Researcher: An arginine reaches out from a loop of our target, a cyanobacterial flavin reductase, beside a patch of valines. The target sequence is: MSTTVGQQAPETFAKALGRVASGIYIISTGRLPDAQGMLTSWVMQAGFEPPQLTIAVARERSILPKLAVGSMLVVNILGEQSNELMKPFVKTQDNAFESLSTEQNEFGVILKDAVAFLNAEVKDQWVLGDHVVLQCLVHEGKMLREDIQPWVHVRKNGFNY

The starting minibinder is: GYEKYYGMTVEEAEKAAKSDKNVKNIAKDKDISMLINLDYEDEDGDKWPANLFLDFEDGKVSKITLRSAKK

A model of the two together, with the target as the first chain:
Amino acid sequence: MSTTVGQQAPETFAKALGRVASGIYIISTGRLPDAQGMLTSWVMQAGFEPPQLTIAVARERSILPKLAVGSMLVVNILGEQSNELMKPFVKTQDNAFESLSTEQNEFGVILKDAVAFLNAEVKDQWVLGDHVVLQCLVHEGKMLREDIQPWVHVRKNGFNY
Amino acid sequence: GYEKYYGMTVEEAEKAAKSDKNVKNIAKDKDISMLINLDYEDEDGDKWPANLFLDFEDGKVSKITLRSAKK
């Protein structure tokens, strides 16, 4: 991958780009046993009134067709030491939720060991190159584990997750 | 299926998509790309949520990618 106009090549600023910190999340949609989840770090608050998030999802992710405008989803916020919650979602698999403590609601699947969850609705989508950005309205949410710090994620190379 | 989109302009593609009763929503990135949310009907007549991506070169659809929930 290269740039063709007076810009630095991507590898020259990859380290700096990787310092755009994020959390770590499992977003979920649908109902068990058919519910689907996705590990992602690209969730960002985008407003107070109304309360909103953006979620960037790569075009090829298998969950994305299920997240069209009007879709409901749960954003599960992962805390430090949450490797066991993360592992089933490192790659797409049908049984990702089977090993986890879960609760089903009208928005999707809550991971009970998460720090918190937010119930959200996709209001719009934007195609931004290799990702689709979801504009999400937050309907409600709850703290689950107040004793655990949310995970902060940074990357050595901003062109990797 | 969606081969008809090859060579269309953004305006032509949008018009074609709006005429398709299976299309739910259209999102555009100017004249660079288009995302069409639709119900994909498989050979058995079952419908699956899907995204049809159209990428444009020189103002014309040059690449078509379908991603459906059927898997």

How do they meet?

Modeller: The binder's four strands face that arginine, the target's Arg59, along with its Val127 and Val132 and a helix bearing Pro65. All structures and binding outcomes here are computed, not measured.

Researcher: Each trial mutates the incumbent, the best binder so far. Does asparagine in place of Asp29, with isoleucine in place of Asn37, strengthen or weaken the grip?

Modeller: It greatly weakens the predicted grip. Asp29 touches the target's Val127, and Asn37 hydrogen-bonds to its Gln125. Isoleucine's side chain cannot make that bond, but the variant has no reliable pose to reveal the cause.

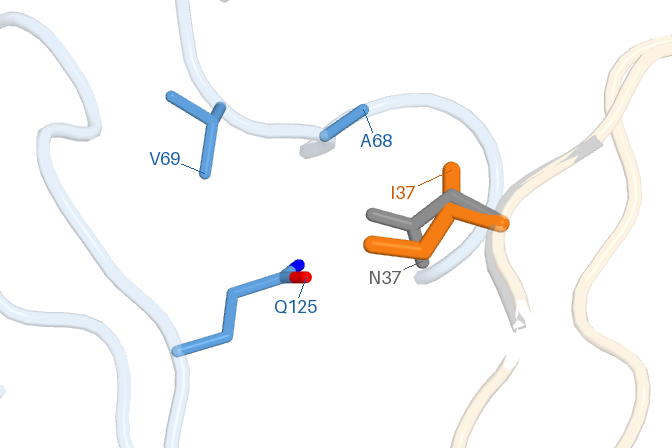
Isoleucine in place of Asn37 near the target's Ala68, Val69 and Gln125, with the old side chain gray, the new orange and target residues blue. Dashes in these pictures mark polar contacts in a single prediction; a bond that most other predictions lack is treated as absent in the text.

Researcher: With phenylalanine in place of Arg67 and glutamine in place of Lys71, would the binder hold more firmly?

Modeller: Yes, it is predicted to, and this becomes the incumbent. On the fourth strand, Arg67 meets the target's Glu60, whereas Phe67 also lies against its Arg59. A flat, neutral ring plausibly suits that arginine better than another positive charge. Binder position 71 makes no lasting contact either way, though neither mutation is tested alone.

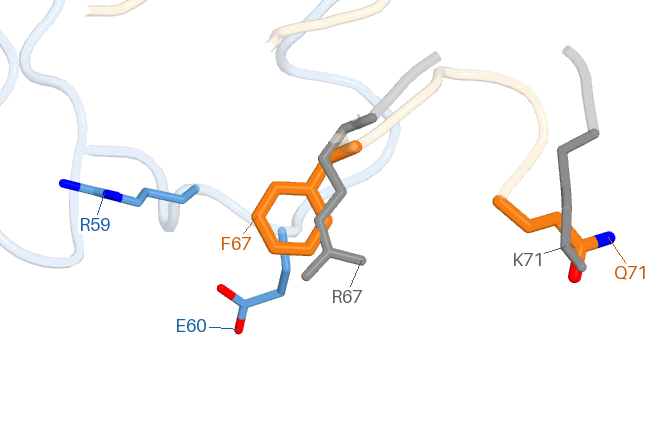
Phenylalanine in place of Arg67 and glutamine in place of Lys71, with the target's Arg59 and Glu60.

Researcher: Is aspartate in place of Leu35, with glycine in place of Pro49, favourable?

Modeller: No, it is predicted to be highly unfavourable. Leu35, on the second strand, covers the target's Val127 and Val132, while Pro49 rests on its Pro65. The variant cannot be placed with confidence. Burying a charge is probably costly, and glycine may loosen the third strand.

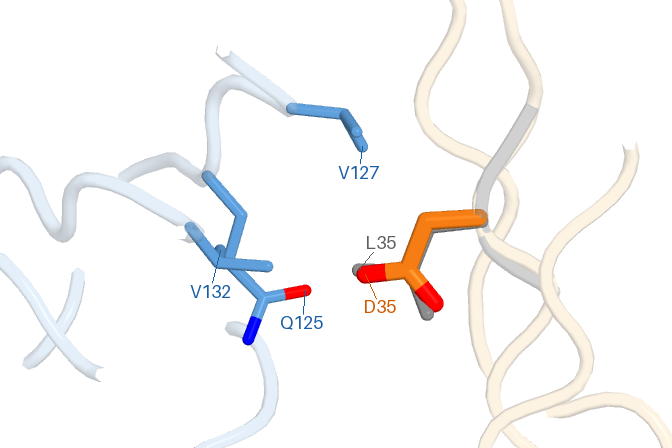
Aspartate in place of Leu35, overlaid on the earlier pose, with the target's Gln125, Val127 and Val132.

Researcher: Does it bind better with asparagine in place of Asp29 and glutamine in place of Ala69?

Modeller: No, predicted binding is about the same, so the incumbent stays. Asn29 hydrogen-bonds to the target's Val127 backbone, and Gln69 to the target's Gln36 and Ser62 backbone. These bonds may only repay the cost of shedding water.

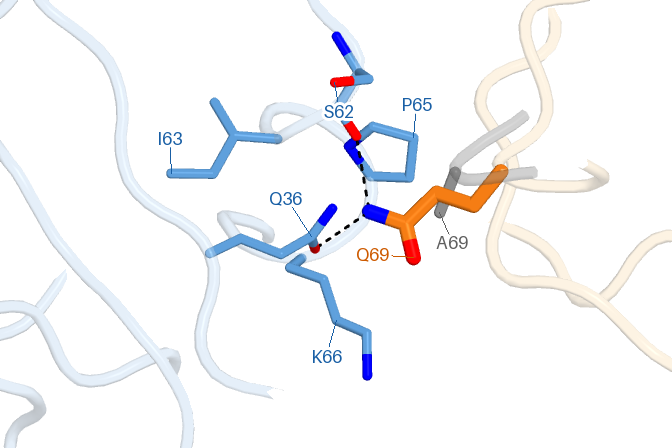
Glutamine in place of Ala69, with the target's Gln36, Ser62, Pro65 and Lys66.

Researcher: What happens to the grip with glutamine in place of Leu35 and leucine in place of Ala50?

Modeller: It is predicted to weaken. Gln35 hydrogen-bonds to the target's Gln125 but gives up the valines, while binder position 50 still only grazes the target's Pro65. A polar bond seems a poor exchange for that hydrophobic cover.

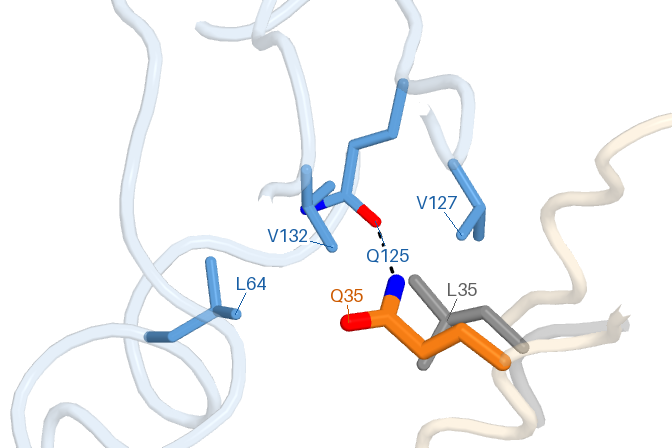
Glutamine in place of Leu35, with the target's Gln125, Val127 and Val132.

Researcher: Would methionine in place of Ser33 and leucine in place of Ala69 give a firmer hold?

Modeller: No, the computed hold is far looser. Ser33 skims the target's Arg59 and Val127, and Ala69, in a loop, sits against its Lys66. Larger side chains might crowd either spot, but no dependable pose emerges to show it.

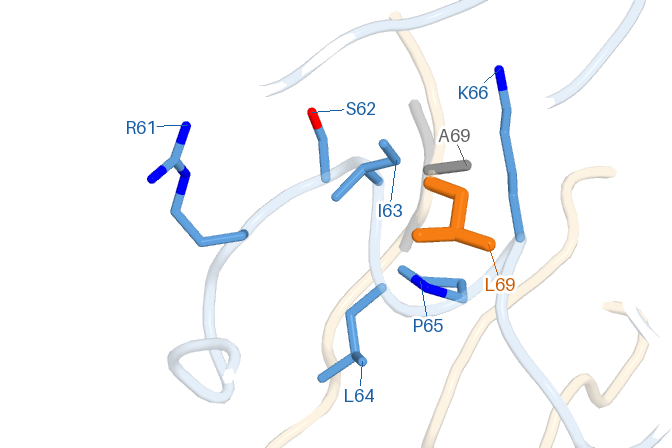
Leucine in place of Ala69, overlaid on the earlier pose, with the target's Ser62, Pro65 and Lys66.

Researcher: Are methionine in place of Pro49 and glutamine in place of Phe53 favourable mutations?

Modeller: No, the prediction is strongly unfavourable. Phe53, on the third strand, spans the target's Arg59, Val127 and Val132. Gln53 hydrogen-bonds to that arginine but leaves the valines, and the binder's Phe67 loses the arginine. These losses probably outweigh Met49 reaching the target's Lys66.

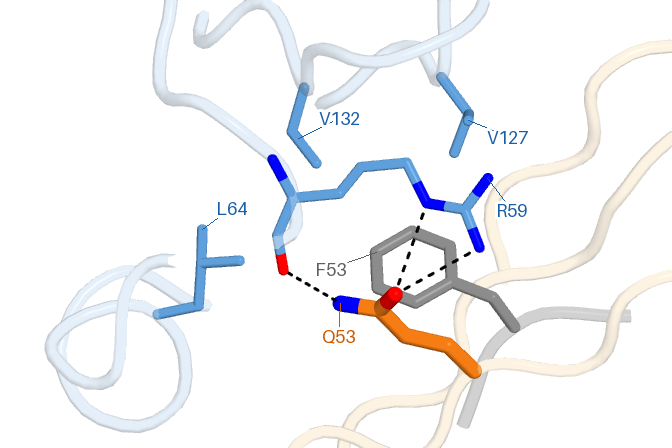
Glutamine in place of Phe53, with the target's Arg59, Val127 and Val132.

Researcher: Is binding better with serine in place of Asn51 and valine in place of Phe53?

Modeller: No, it is predicted to be far worse. Asn51 rests on the target's Pro65, which serine hardly reaches. Val53 loses the target's valines and only brushes its Arg59, suggesting that this position needs size as well as hydrophobicity.

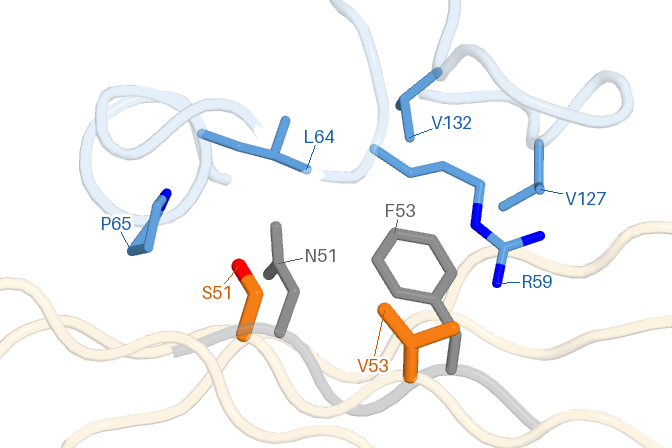
Valine in place of Phe53 and serine in place of Asn51, with the target's Arg59, Pro65, Val127 and Val132.

Researcher: Does glycine in place of Asn51, with histidine in place of Phe53, tighten or loosen the grip?

Modeller: It sharply loosens the modelled grip, leaving no trustworthy pose. Glycine removes the side chain that meets the target's Pro65, and histidine, though aromatic, may be too polar for the valine patch.

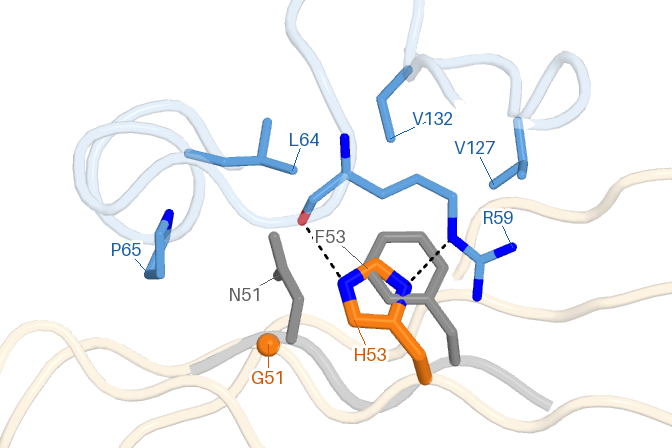
Histidine in place of Phe53 and glycine in place of Asn51, with the target's Arg59, Pro65, Val127 and Val132.

Researcher: Would it hold more firmly with asparagine in place of Asp29 and threonine in place of Ser68?

Modeller: Yes, the predicted hold is firmer, and both mutations enter the incumbent. On the first strand, Asn29 turns aspartate's simple contact with the target's Val127 into a hydrogen bond to its backbone. Thr68, like serine, only skims the target's Ser62 and Pro65, but may steady its own strand. Asn29 brings no net gain alongside Gln69, so it cannot take sole credit.

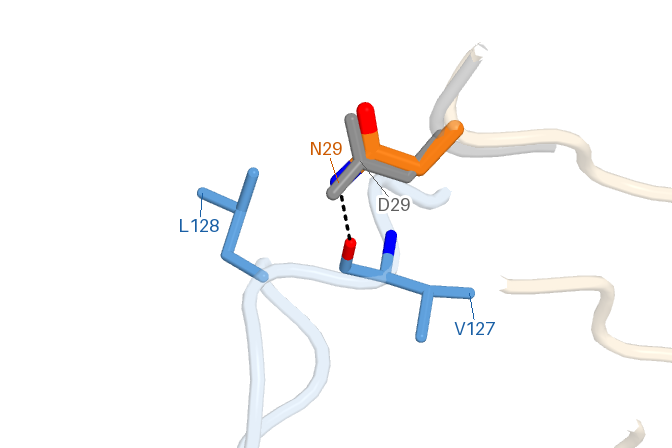
Asparagine in place of Asp29, with the target's Val127 and Leu128.

Researcher: Is glutamine in place of Ala27, with tyrosine in place of Asn37, a favourable change?

Modeller: No, it is computed to be very unfavourable. Asn37 touches the target's Ala68, and tyrosine adds its Pro65, Leu67 and Gln125. However, binder positions 27 and 35 lose their packing against that glutamine, so the added bulk may disturb the fit.

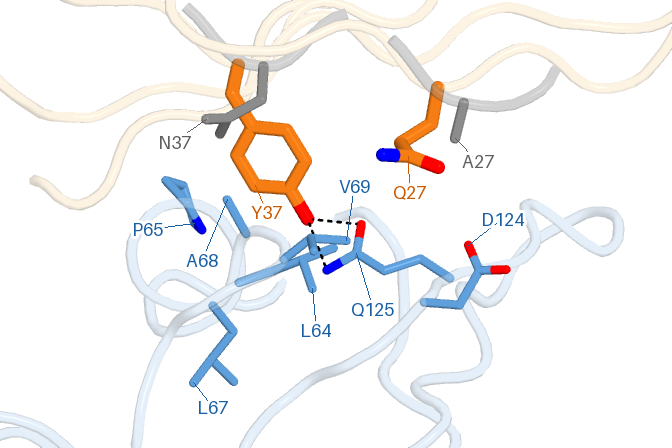
Tyrosine in place of Asn37 and glutamine in place of Ala27, with the target's Pro65, Ala68 and Gln125.

Researcher: Does it bind better with serine in place of Ala50 and tryptophan in place of Phe53?

Modeller: No, predicted binding is much worse. Trp53 keeps phenylalanine's partners and position 50 stays peripheral. Yet Ala27 and Leu35 lose the target's Gln125, and Asn29 loses its bond to the target's backbone. The larger ring perhaps nudges the sheet out of position.

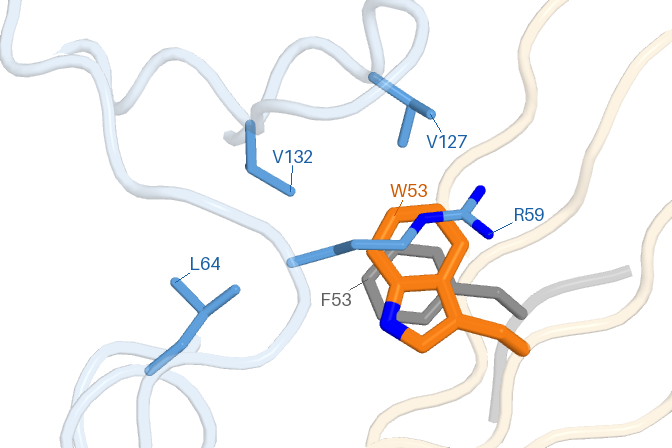
Tryptophan in place of Phe53, with the target's Arg59, Val127 and Val132.

Researcher: Is the grip stronger or weaker with leucine in place of Ala50 and tryptophan in place of Asn51?

Modeller: Far weaker, by prediction. Both positions lie near the target's Pro65, where there may be little room, but the variant's placement is too uncertain to tell.

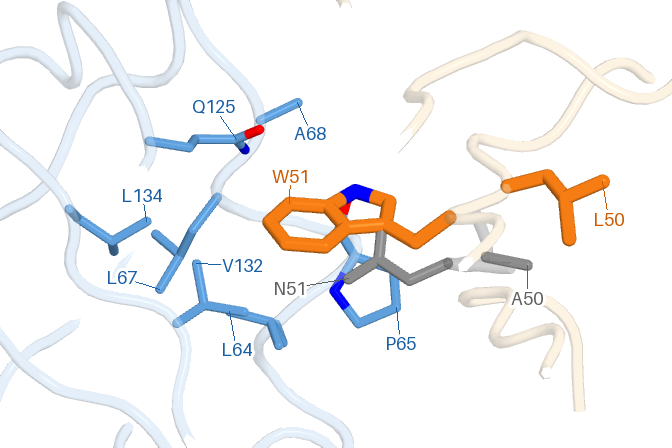
Tryptophan in place of Asn51 and leucine in place of Ala50, with the target's Leu64, Pro65 and Ala68.

Researcher: Would threonine in place of Asn51 and tyrosine in place of Phe67 make it hold more firmly?

Modeller: No, the expected hold is about as before, and neither is kept. Thr51 adds the target's Leu64 to its Pro65, while Ala69 loses the target's Lys66. Tyr67 retains the target's Arg59 and Glu60, suggesting either ring serves.

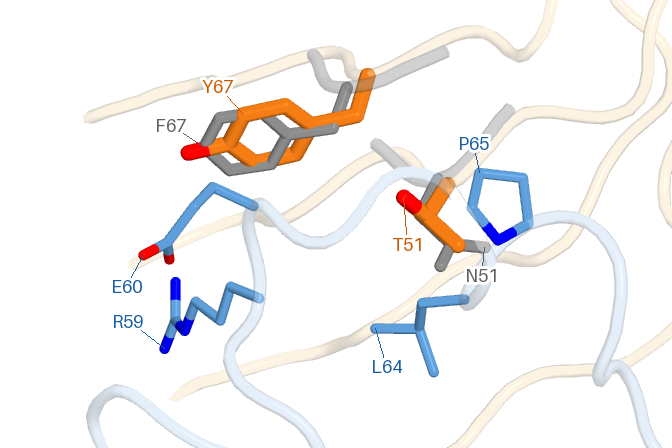
Tyrosine in place of Phe67 and threonine in place of Asn51, with the target's Arg59, Glu60, Leu64 and Pro65.

Researcher: Is alanine in place of Leu35, with glycine in place of Asp55, favourable?

Modeller: No, it is predicted to be very harmful, and no convincing pose remains. Alanine is probably too short to cover the valines, and glycine removes Asp55's salt bridge to the target's Arg59. Either loss could be responsible.

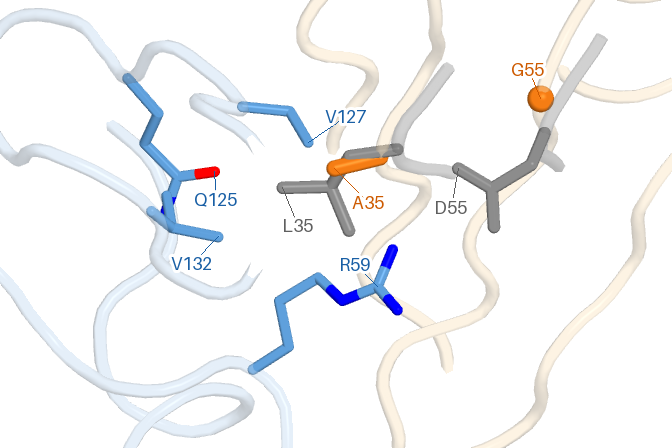
Alanine in place of Leu35 and glycine in place of Asp55, with the target's Arg59, Val127 and Val132.

Researcher: Does binding improve with methionine in place of Ala27 and isoleucine in place of Gln71?

Modeller: No, modelled binding is worse. Gln71 scarcely meets the target, whereas Ile71 reaches its Gln36, Thr92 and Asp94. But Met27 and Leu35 slip from the target's Gln125, and Asn37 from its Ala68. The new terminal contacts apparently fail to compensate.

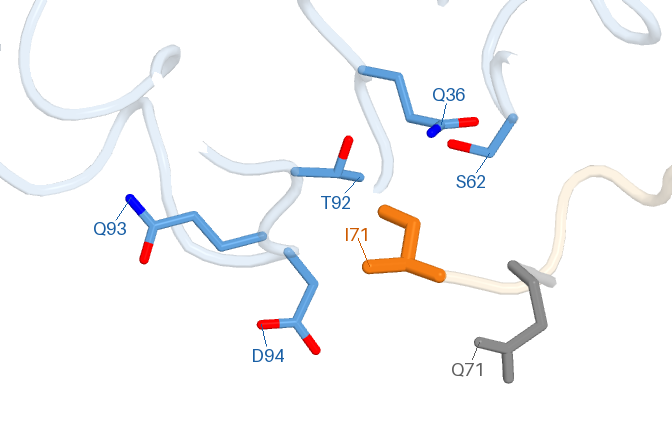
Isoleucine in place of Gln71, with the old binder overlaid on the new pose, beside the target's Gln36, Thr92 and Asp94.

Researcher: Does threonine in place of Asn51, with leucine in place of Ala69, strengthen or weaken the grip?

Modeller: It weakens the predicted grip greatly. Leu69 touches the target's Pro65 as well as its Lys66, but Thr51 hardly reaches that proline, and Phe53 loses the target's Val127. Threonine is tolerated alongside Tyr67, while both Leu69 variants fare badly, so suspicion falls on leucine.

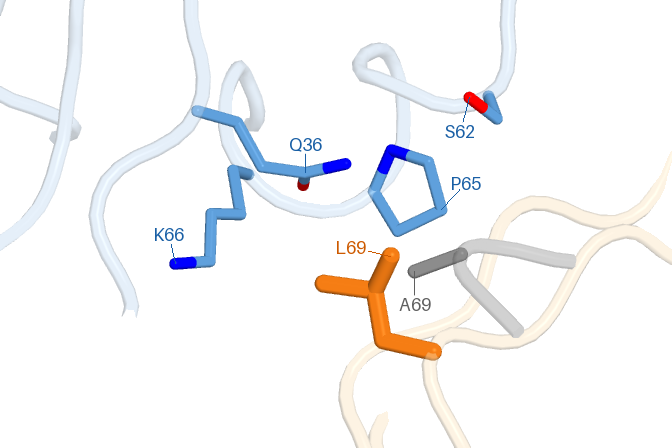
Leucine in place of Ala69, with the target's Pro65 and Lys66.

Researcher: Would the hold be firmer with isoleucine in place of Leu35 and leucine in place of Phe67?

Modeller: No, it is predicted to be far less firm. Ile35 keeps leucine's partners, but Leu67 trades the target's Arg59 for its Pro65, which the binder's Asn51 loses. The missing ring is a likely cause, though isoleucine's branching may also matter.

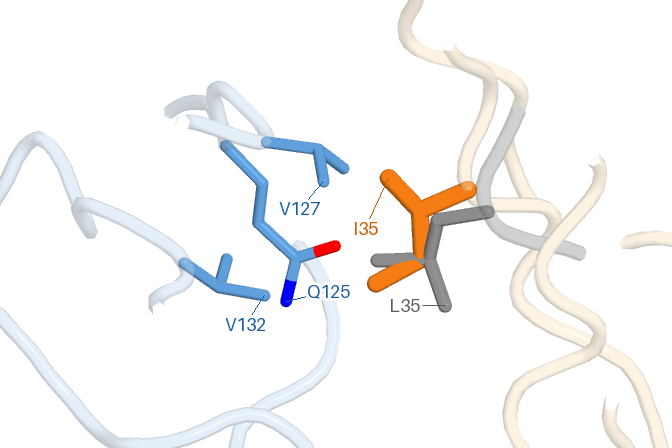
Isoleucine in place of Leu35, with the target's Gln125, Val127 and Val132.

Researcher: Which design is best overall?

Modeller: The one carrying Asn29, Phe67, Thr68 and Gln71. It is predicted to bind far better than the start, with a confidently modelled interface: GYEKYYGMTVEEAEKAAKSDKNVKNIAKNKDISMLINLDYEDEDGDKWPANLFLDFEDGKVSKITLFTAKQ

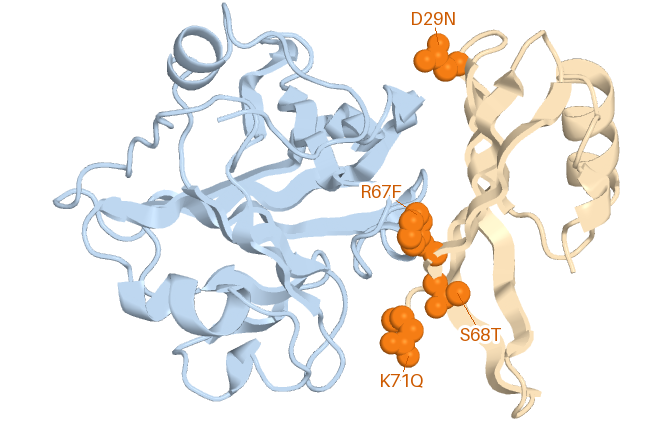
The whole final complex, with the target pale blue, the binder pale orange and side chains that differ from the start as orange spheres.

Researcher: What does this target want from a binder?

Modeller: Since the mutations come in pairs, individual preferences are inferences. The predictions favour a hydrophobic centre, with the binder's Leu35 and Phe53 over the target's Val127 and Val132. Around the target's Arg59, they favour Phe53, a negative charge at binder position 55, and phenylalanine or tyrosine at 67. At the binder's rim, they favour modest side chains: Ala27, Asn37, Pro49, asparagine or threonine at 51, and Asn29 bonding to the target's backbone. Alanine suits binder position 69, where glutamine also seems tolerated.

They argue against polar or smaller residues at binder positions 35 and 53, tryptophan at 53, leucine at 67 or 69, and extra bulk at 27, 37 or 51. Contacts gained at the edge are not predicted to repay packing lost at the centre.